The target is a bacterial DUF3850 domain-containing protein, and the binder is an 86-residue minibinder.

Target sequence: MIHALKTEPAYFEASAAGIKGFEVRKNDRPYSPGDYVALNEWNGERYTGKCTLHKIVYILSDPEYCKEGYIILGLEPCAIRTRGEMQEPIPCNRGVPVYER

Starting design: GLNSKNFELFFVKSPKTGLIAFFEYYPKEDISLVYLVDYDAIVDFKKGELKLFNPKGELLKKVKVKLDKKDKTEVLDYIQDLIAKQ

This is the structural model for those sequences.
């Protein structure tokens, strides 16, 4: 499953650079390890057309460390491998922007 | 959801909104899962049916529509227009 999320530019840039390896989000959807997160950059008025893909490799949901109703997603950046008509997420050192082919 | 391992992953940038949406196409079922921000859609190309969901997986709308699965931009634009009418 892929969870598409709005991401403000400063956090998007840090995640795309491979510096920010996590997301703090409301637990408002069925996040699960092995799912993917697609970070869509949102500038407050529109999507910029920049997106990075990440795999959920860990979820911190302990109420001692998380605000009520919030979780922390541990993320592994992905690149997209293109094979003919198909595209496949693969591990990477930093977020690679995805583009329509 | 679908448990088939034979799906094709695509991403499409909306020319209207700049959103990059991901499609999982399941050839056996002839169905696409389409992942948007704040919404998910299931497009059944055999039945000509589109289901729209919130992030919790609750059904928001079901419509009959004939879409061309080879024109993923058309599919995405239709879904976004449907969302805008909510």

Every structure, contact and outcome below is computed, inferred by comparing interface scores from a structure prediction model, and none has been measured in the laboratory.

### Variant 1: Gly57 to Gln

The first replacement is in a binder loop, where Gly57 becomes Gln. The variant ranks far worse than the starting design in the predictions, so the starting design remains the current lead.

Neither Gly57 nor Gln57 makes a steady contact with the target, so the loss doesn't come from a contact at this position. What changes is the pose, which shifts: the binder's Leu9 now touches target Ile2 but leaves Gln87, and Leu19 leaves Asn40. The contacts don't show why a loop replacement should have this effect.

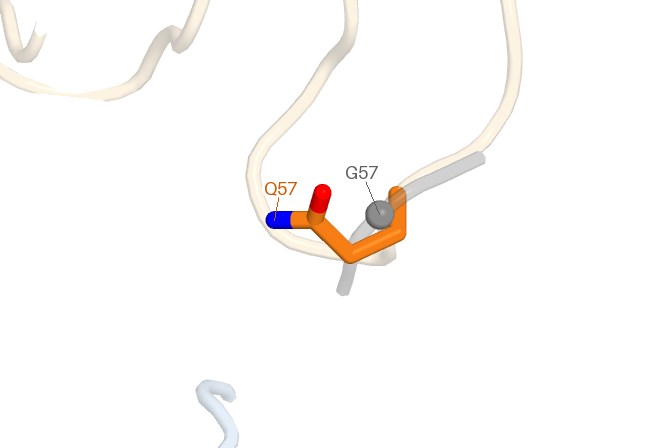
Gly57 to Gln, with the old side chain in gray and the new one in orange; no target residue, which would be blue, is close enough to be drawn. In every panel, a dashed line is a polar contact in that particular model; the text goes by what most predictions agree on, which may be fewer bonds.

### Variant 2: Phe11 to Pro, Leu19 to Phe, Phe22 to Val

Three replacements arrive together, all on the two binder strands that line the interface: Phe11 to Pro on strand 1, and Leu19 to Phe and Phe22 to Val on strand 2. Together they bring a predicted gain, and this variant becomes the current lead.

Phe11 lies against target residues Ile80, Gln87, Val98, Tyr99 and Glu100; Pro11 keeps Ile80, Val98 and Tyr99. Phe19 holds Leu19's contacts with Asn40 and Tyr47 and adds Ala4. Val22 keeps only Ile2, giving up Ala38, Cys51, Leu53 and Val98. The larger ring at position 19 may help, but the three changes can't be separated here.

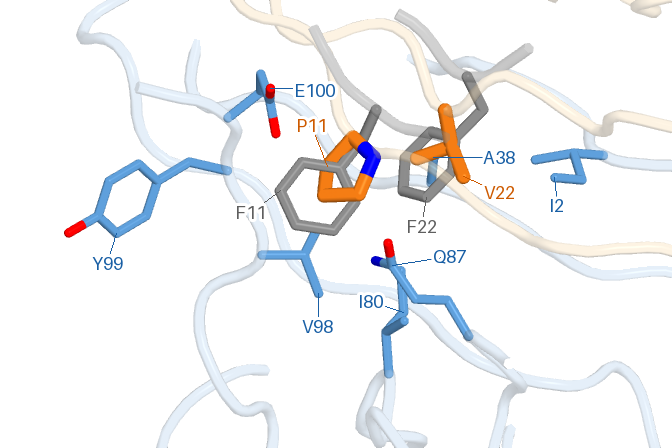
Phe11 to Pro and Phe22 to Val, with target residues including Ile2, Ala38, Ile80, Val98 and Tyr99.

### Variant 3: Asp38 to Lys

Asp38 sits in a binder loop near the target's Arg29, and here it becomes Lys. This is expected to be a far weaker binder, and the current lead stays in place.

In the starting design Asp38 forms a salt bridge with Arg29; in the current lead it only grazes that residue. Lys38 touches target Tyr99 instead, in a different overall pose. A likely reason is charge: Lys would put a positive group where a negative one had faced the positive Arg29.

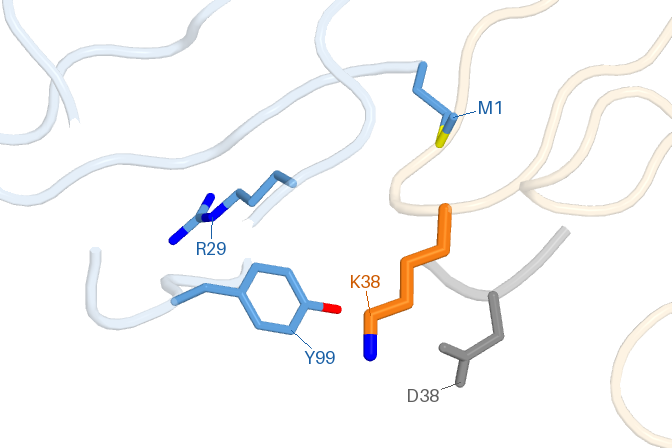
Asp38 to Lys, with target residues Met1, Arg29 and Tyr99.

### Variant 4: Pro11 to Leu, Val12 to Ile, Tyr35 to Ile

Two of these replacements are neighbors on strand 1, Pro11 to Leu and Val12 to Ile; the third, Tyr35 to Ile, is on strand 3. The set ranks about level with the current lead, which is kept.

Leu11 still meets target Ile80 and Tyr99 but loses Val98. Position 12 has no steady target contact before or after. Ile35 keeps Ile2 and trades Met1 for Ala4, while the binder's Leu9 loses Pro89. All three replacements are nonpolar, which may be why the interface tolerates them as a group, though individual effects could be canceling out.

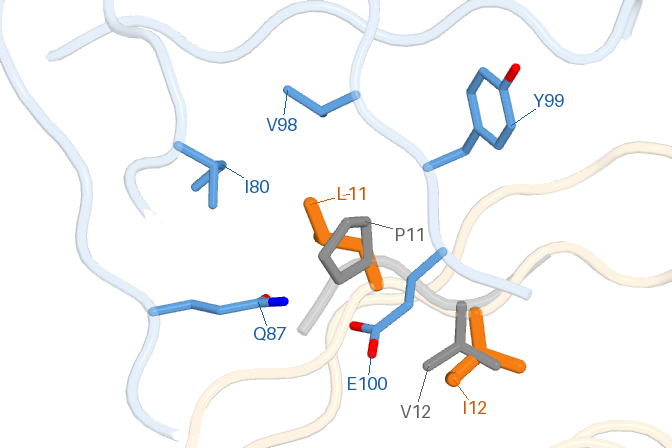
Pro11 to Leu and Val12 to Ile, with target residues Ile80, Gln87, Val98, Tyr99 and Glu100.

### Variant 5: Pro11 to Lys

Position 11 changes again, this time alone, from Pro to Lys. The variant ranks worse in the predictions, and the current lead is unchanged.

Lys11 does find partners: its side chain hydrogen-bonds to the backbone of target Cys51 and touches Ile80 and Thr82. But Val98 and Tyr99 are lost, the pose shifts, and contacts elsewhere go too, Leu9 with Pro89 and Tyr35 with Met1. A charged side chain probably suits this largely nonpolar surface less well than Pro does, and the new hydrogen bond doesn't make up for it.

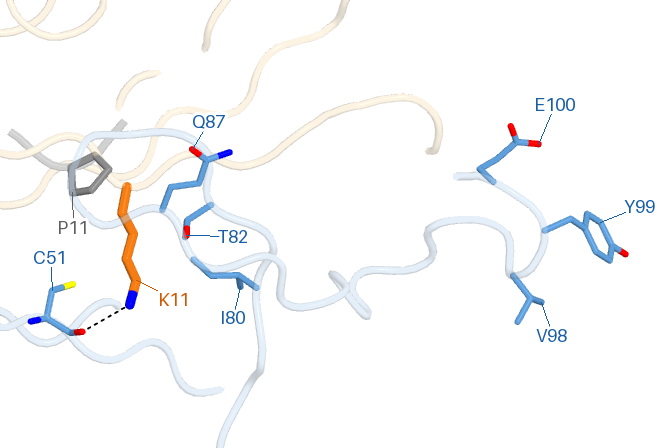
Pro11 to Lys, with target residues including Cys51, Ile80, Thr82, Val98 and Tyr99.

### Variant 6: Val22 to Phe

Val22, in the middle of strand 2, becomes Phe, the residue the starting design had there. The result is a predicted gain, and this variant is the new current lead, still carrying Pro11 and Phe19.

Val22 touches only Ile2 of the target. Phe22 reaches Ile2, Ala38, Leu53, Ile80 and Tyr99, at the cost of a backbone hydrogen bond between the binder's Val37 and Arg29. The likely reason is size: a large aromatic ring covers much more of this nonpolar patch than Val can.

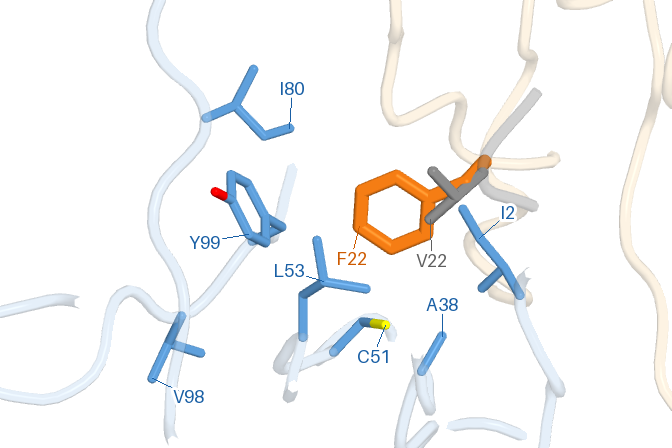
Val22 to Phe, with target residues including Ile2, Ala38, Leu53, Ile80 and Tyr99.

### Variant 7: Gly57 to Gln

The loop replacement from the first variant is tried again, now on the improved background. This time it makes no real difference to the predicted ranking, and the current lead is retained.

Gly57 has no steady target contact, whereas Gln57 now touches Met1. That extra contact brings no visible benefit. The same replacement ranked far worse on the starting design, so its effect depends on the rest of the binder, in a way the contacts don't explain.

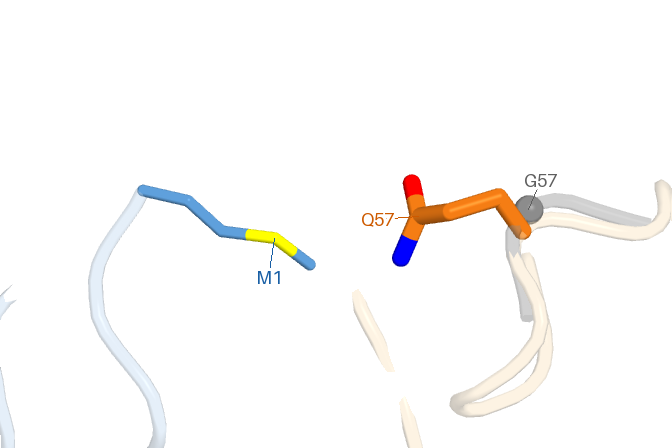
Gly57 to Gln, with target residue Met1.

### Variant 8: Phe7 to Ala

Phe7 lies in a loop just before strand 1, and it is cut back to Ala. The variant is predicted to be roughly equal to the current lead, which stays as it was.

Phe7 shares a backbone-to-backbone hydrogen bond with target Gln87 and rests against Glu88. Ala7 loses both and only brushes Gly84, while Leu9 gains Ile2. The large ring therefore seems to contribute little here, perhaps because its neighbor Glu88 is charged rather than nonpolar.

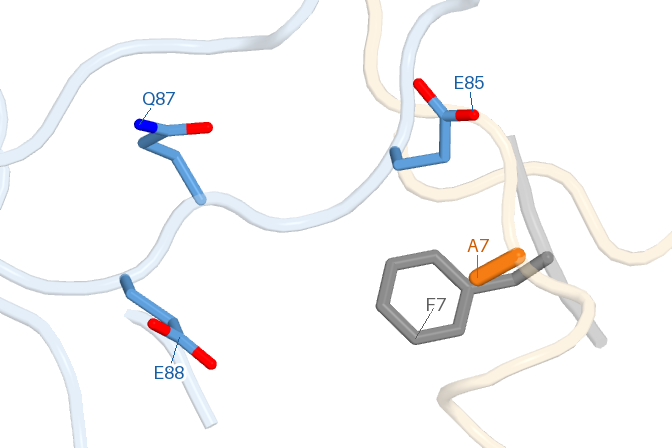
Phe7 to Ala, with target residues Glu85, Gln87 and Glu88.

### Variant 9: Phe10 to Tyr

On strand 1, Phe10 becomes Tyr, which adds a single hydroxyl group. The predicted ranking is essentially unchanged, and the current lead holds.

Phe10 has only a marginal contact with target Gln87; Tyr10 meets it more fully, and the binder's Phe7 gains Pro89. The change is small and keeps the aromatic ring, which fits the small effect.

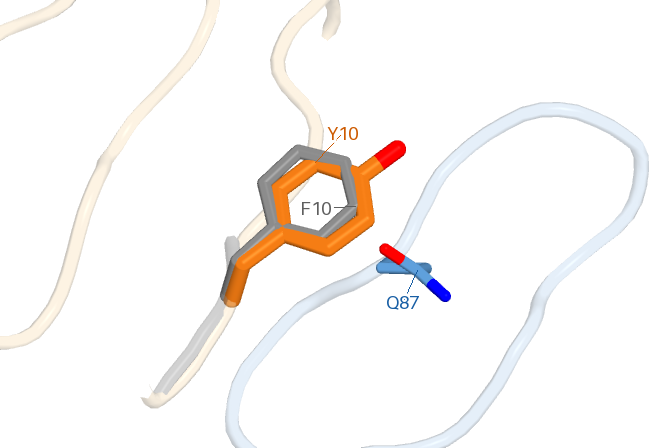
Phe10 to Tyr, with target residue Gln87.

### Variant 10: Phe7 to Asn, Gly18 to Ile, Tyr35 to Ala

This variant combines Phe7 to Asn in the loop, Gly18 to Ile on strand 2 and Tyr35 to Ala on strand 3. It ranks far lower than the current lead, which is kept.

The model no longer settles on a reliable binding pose, so there are no new contacts to interpret. In the current lead, Gly18 pairs with target Gly49 through a backbone-to-backbone hydrogen bond, and Tyr35 covers Met1 and Ile2. Any of the three changes could be responsible, alone or in combination.

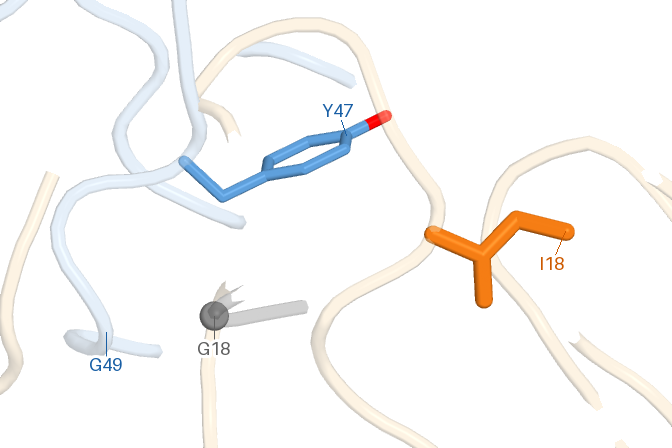
Gly18 to Ile, laid onto the earlier design's pose, with target residues Tyr47 and Gly49.

### Variant 11: Ser4 to Arg, Thr17 to Ala, Phe22 to Ile

Two loop replacements, Ser4 to Arg and Thr17 to Ala, join Phe22 to Ile on strand 2. A large predicted loss follows, and the current lead survives.

Position 4 has no steady target contact either way, and position 17 stays at the edge of Tyr47. The clear change is at position 22, where Ile keeps Ile2 but loses Ala38, Leu53, Ile80 and Tyr99. The smaller side chain probably contributes to the loss, though the other two replacements can't be ruled out.

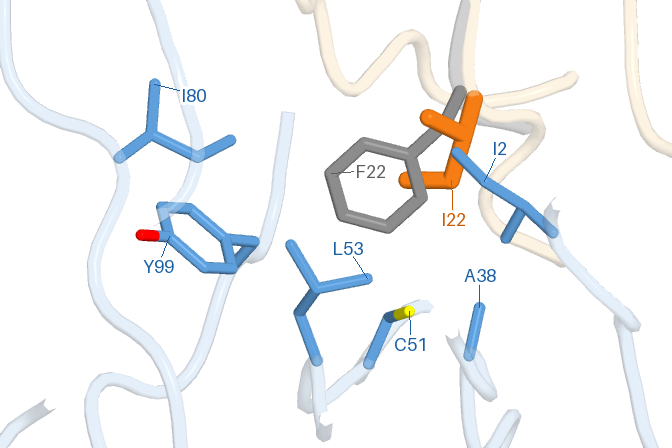
Phe22 to Ile, with target residues including Ile2, Ala38, Leu53, Ile80 and Tyr99.

### Variant 12: Gly18 to Leu

Gly18 on strand 2 is replaced alone, by Leu. The variant is expected to be a far weaker binder, so the current lead is unchanged.

Again the model finds no dependable pose. Gly18 sits where the binder's backbone pairs with that of target Gly49. Since Gly has no side chain, the likeliest problem is bulk: Leu may not fit where the two chains run so close.

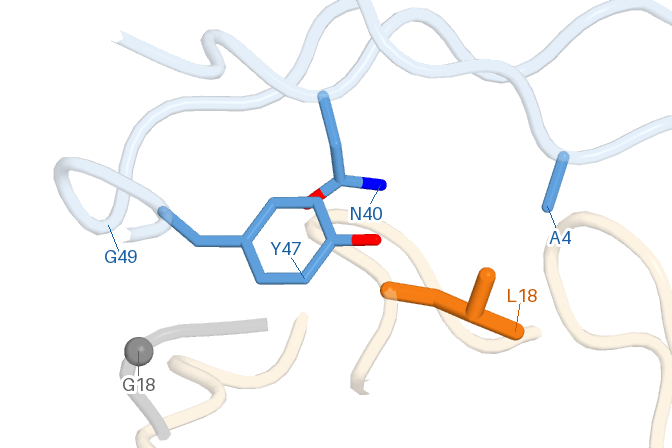
Gly18 to Leu, laid onto the earlier design's pose, with target residues Ala4, Asn40, Tyr47 and Gly49.

### Variant 13: Phe7 to Gln, Phe19 to Trp, Tyr35 to Phe

Here Phe7 becomes Gln, Phe19 becomes Trp and Tyr35 becomes Phe. The combination ranks far worse in the predictions, and the current lead remains.

No trustworthy pose emerges. Before the change, Phe19 meets target Asn40 and Tyr47, and Tyr35 meets Met1 and Ile2. Trp is larger than Phe and may crowd position 19, but the contacts can't assign the loss to any one replacement.

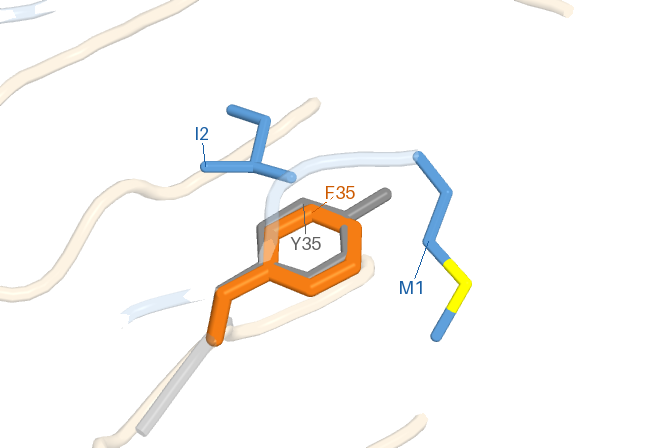
Tyr35 to Phe, with target residues Met1 and Ile2.

### Variant 14: Lys13 to Pro, Gly18 to His, Pro55 to Asp

Lys13 to Pro on strand 1, Gly18 to His on strand 2 and Pro55 to Asp in a loop are made together. The outcome is another large predicted loss, and the current lead is kept.

The pose is once more unreliable. Lys13 had touched target Arg101, Gly18 had paired with Gly49, and Pro55 had rested on Arg29. His at position 18 adds bulk, as Leu did, which may be enough to account for the loss; the parts played by Pro13 and Asp55 stay unknown.

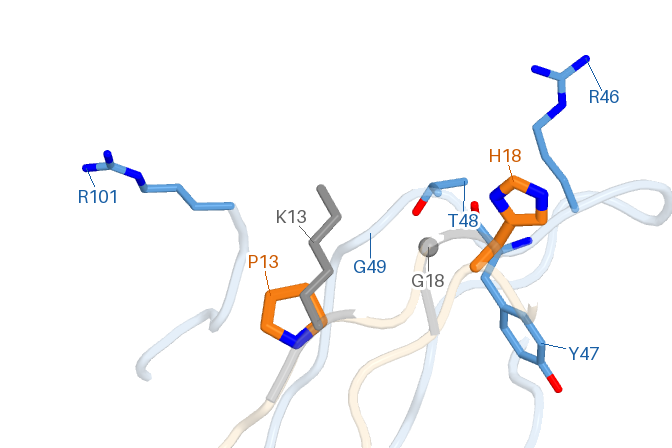
Lys13 to Pro and Gly18 to His, laid onto the earlier design's pose, with target residues including Tyr47, Gly49 and Arg101.

### Variant 15: Tyr35 to Asp

Tyr35, on strand 3, becomes Asp in a single replacement. It ranks worse by prediction, and the current lead stands.

Asp35 still touches target Ile2 but loses Met1. New contacts appear elsewhere, with Phe7 reaching Pro89, Phe10 reaching Gln87 and Leu9 forming a backbone-to-backbone hydrogen bond with Gln87, yet they don't compensate. A small, charged side chain is probably a poor match for nonpolar Met1 and Ile2.

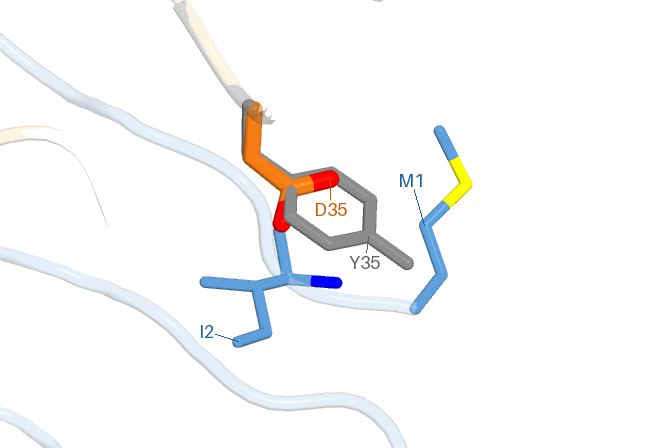
Tyr35 to Asp, with target residues Met1 and Ile2.

### Variant 16: Lys13 to Trp

Lys13, on strand 1, becomes Trp. This brings a large predicted loss, and the current lead is not replaced.

Trp13 still touches target Arg101, as Lys13 did. Phe22 swaps Ile80 for Cys51, Val37 gains Tyr47, and Leu9 gains a backbone-to-backbone hydrogen bond with Gln87. On contacts alone the variant looks no poorer, so they don't explain the result.

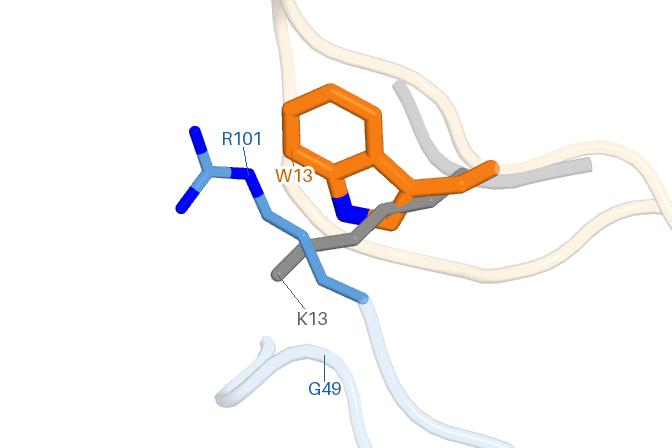
Lys13 to Trp, with target residues Gly49 and Arg101.

### The final design

The overall best is the variant that restored Phe22. It differs from the starting design only by Pro11 and Phe19, and it is predicted to be a far stronger binder, with a confidently modelled interface.

Final design: GLNSKNFELFPVKSPKTGFIAFFEYYPKEDISLVYLVDYDAIVDFKKGELKLFNPKGELLKKVKVKLDKKDKTEVLDYIQDLIAKQ

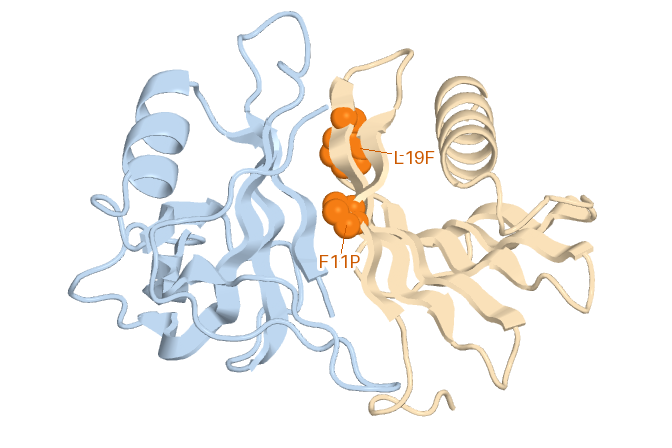
The whole final complex, with the target in pale blue, the binder in pale orange and the side chains that differ from the start as orange spheres.

### What this target wants from a binder

The predictions favor a nonpolar core. Position 22 matters most clearly: Phe covers Ile2, Ala38, Leu53, Ile80 and Tyr99, and it ranks above Val in a direct comparison. Ile also did badly there, though alongside other changes. Position 11, facing Ile80 and Tyr99, favors a nonpolar residue such as Pro; Leu was tolerated within a group, while Lys ranked worse. Position 35, against Met1 and Ile2, suits Tyr, possibly tolerates Ile, and should not be Asp.

Position 18 calls for Gly, beside target Gly49. Leu alone ranked far worse, and Ile and His each appeared in groups that failed equally badly. Phe at position 19 belongs to the final design, but its own share of the gain was never isolated, and Trp there was tested only within a losing group.

Charge matters near Arg29, where the predictions favor keeping Asp38 and avoiding Lys. Lys13 is also best kept rather than changed to Trp, though the reason is unclear. Positions 7 and 10 are more forgiving: Phe7 to Ala and Phe10 to Tyr changed little. Position 57 carries a caution, since the same replacement was harmful on one background and neutral on another, so a lesson learned on one design should be checked again on the next.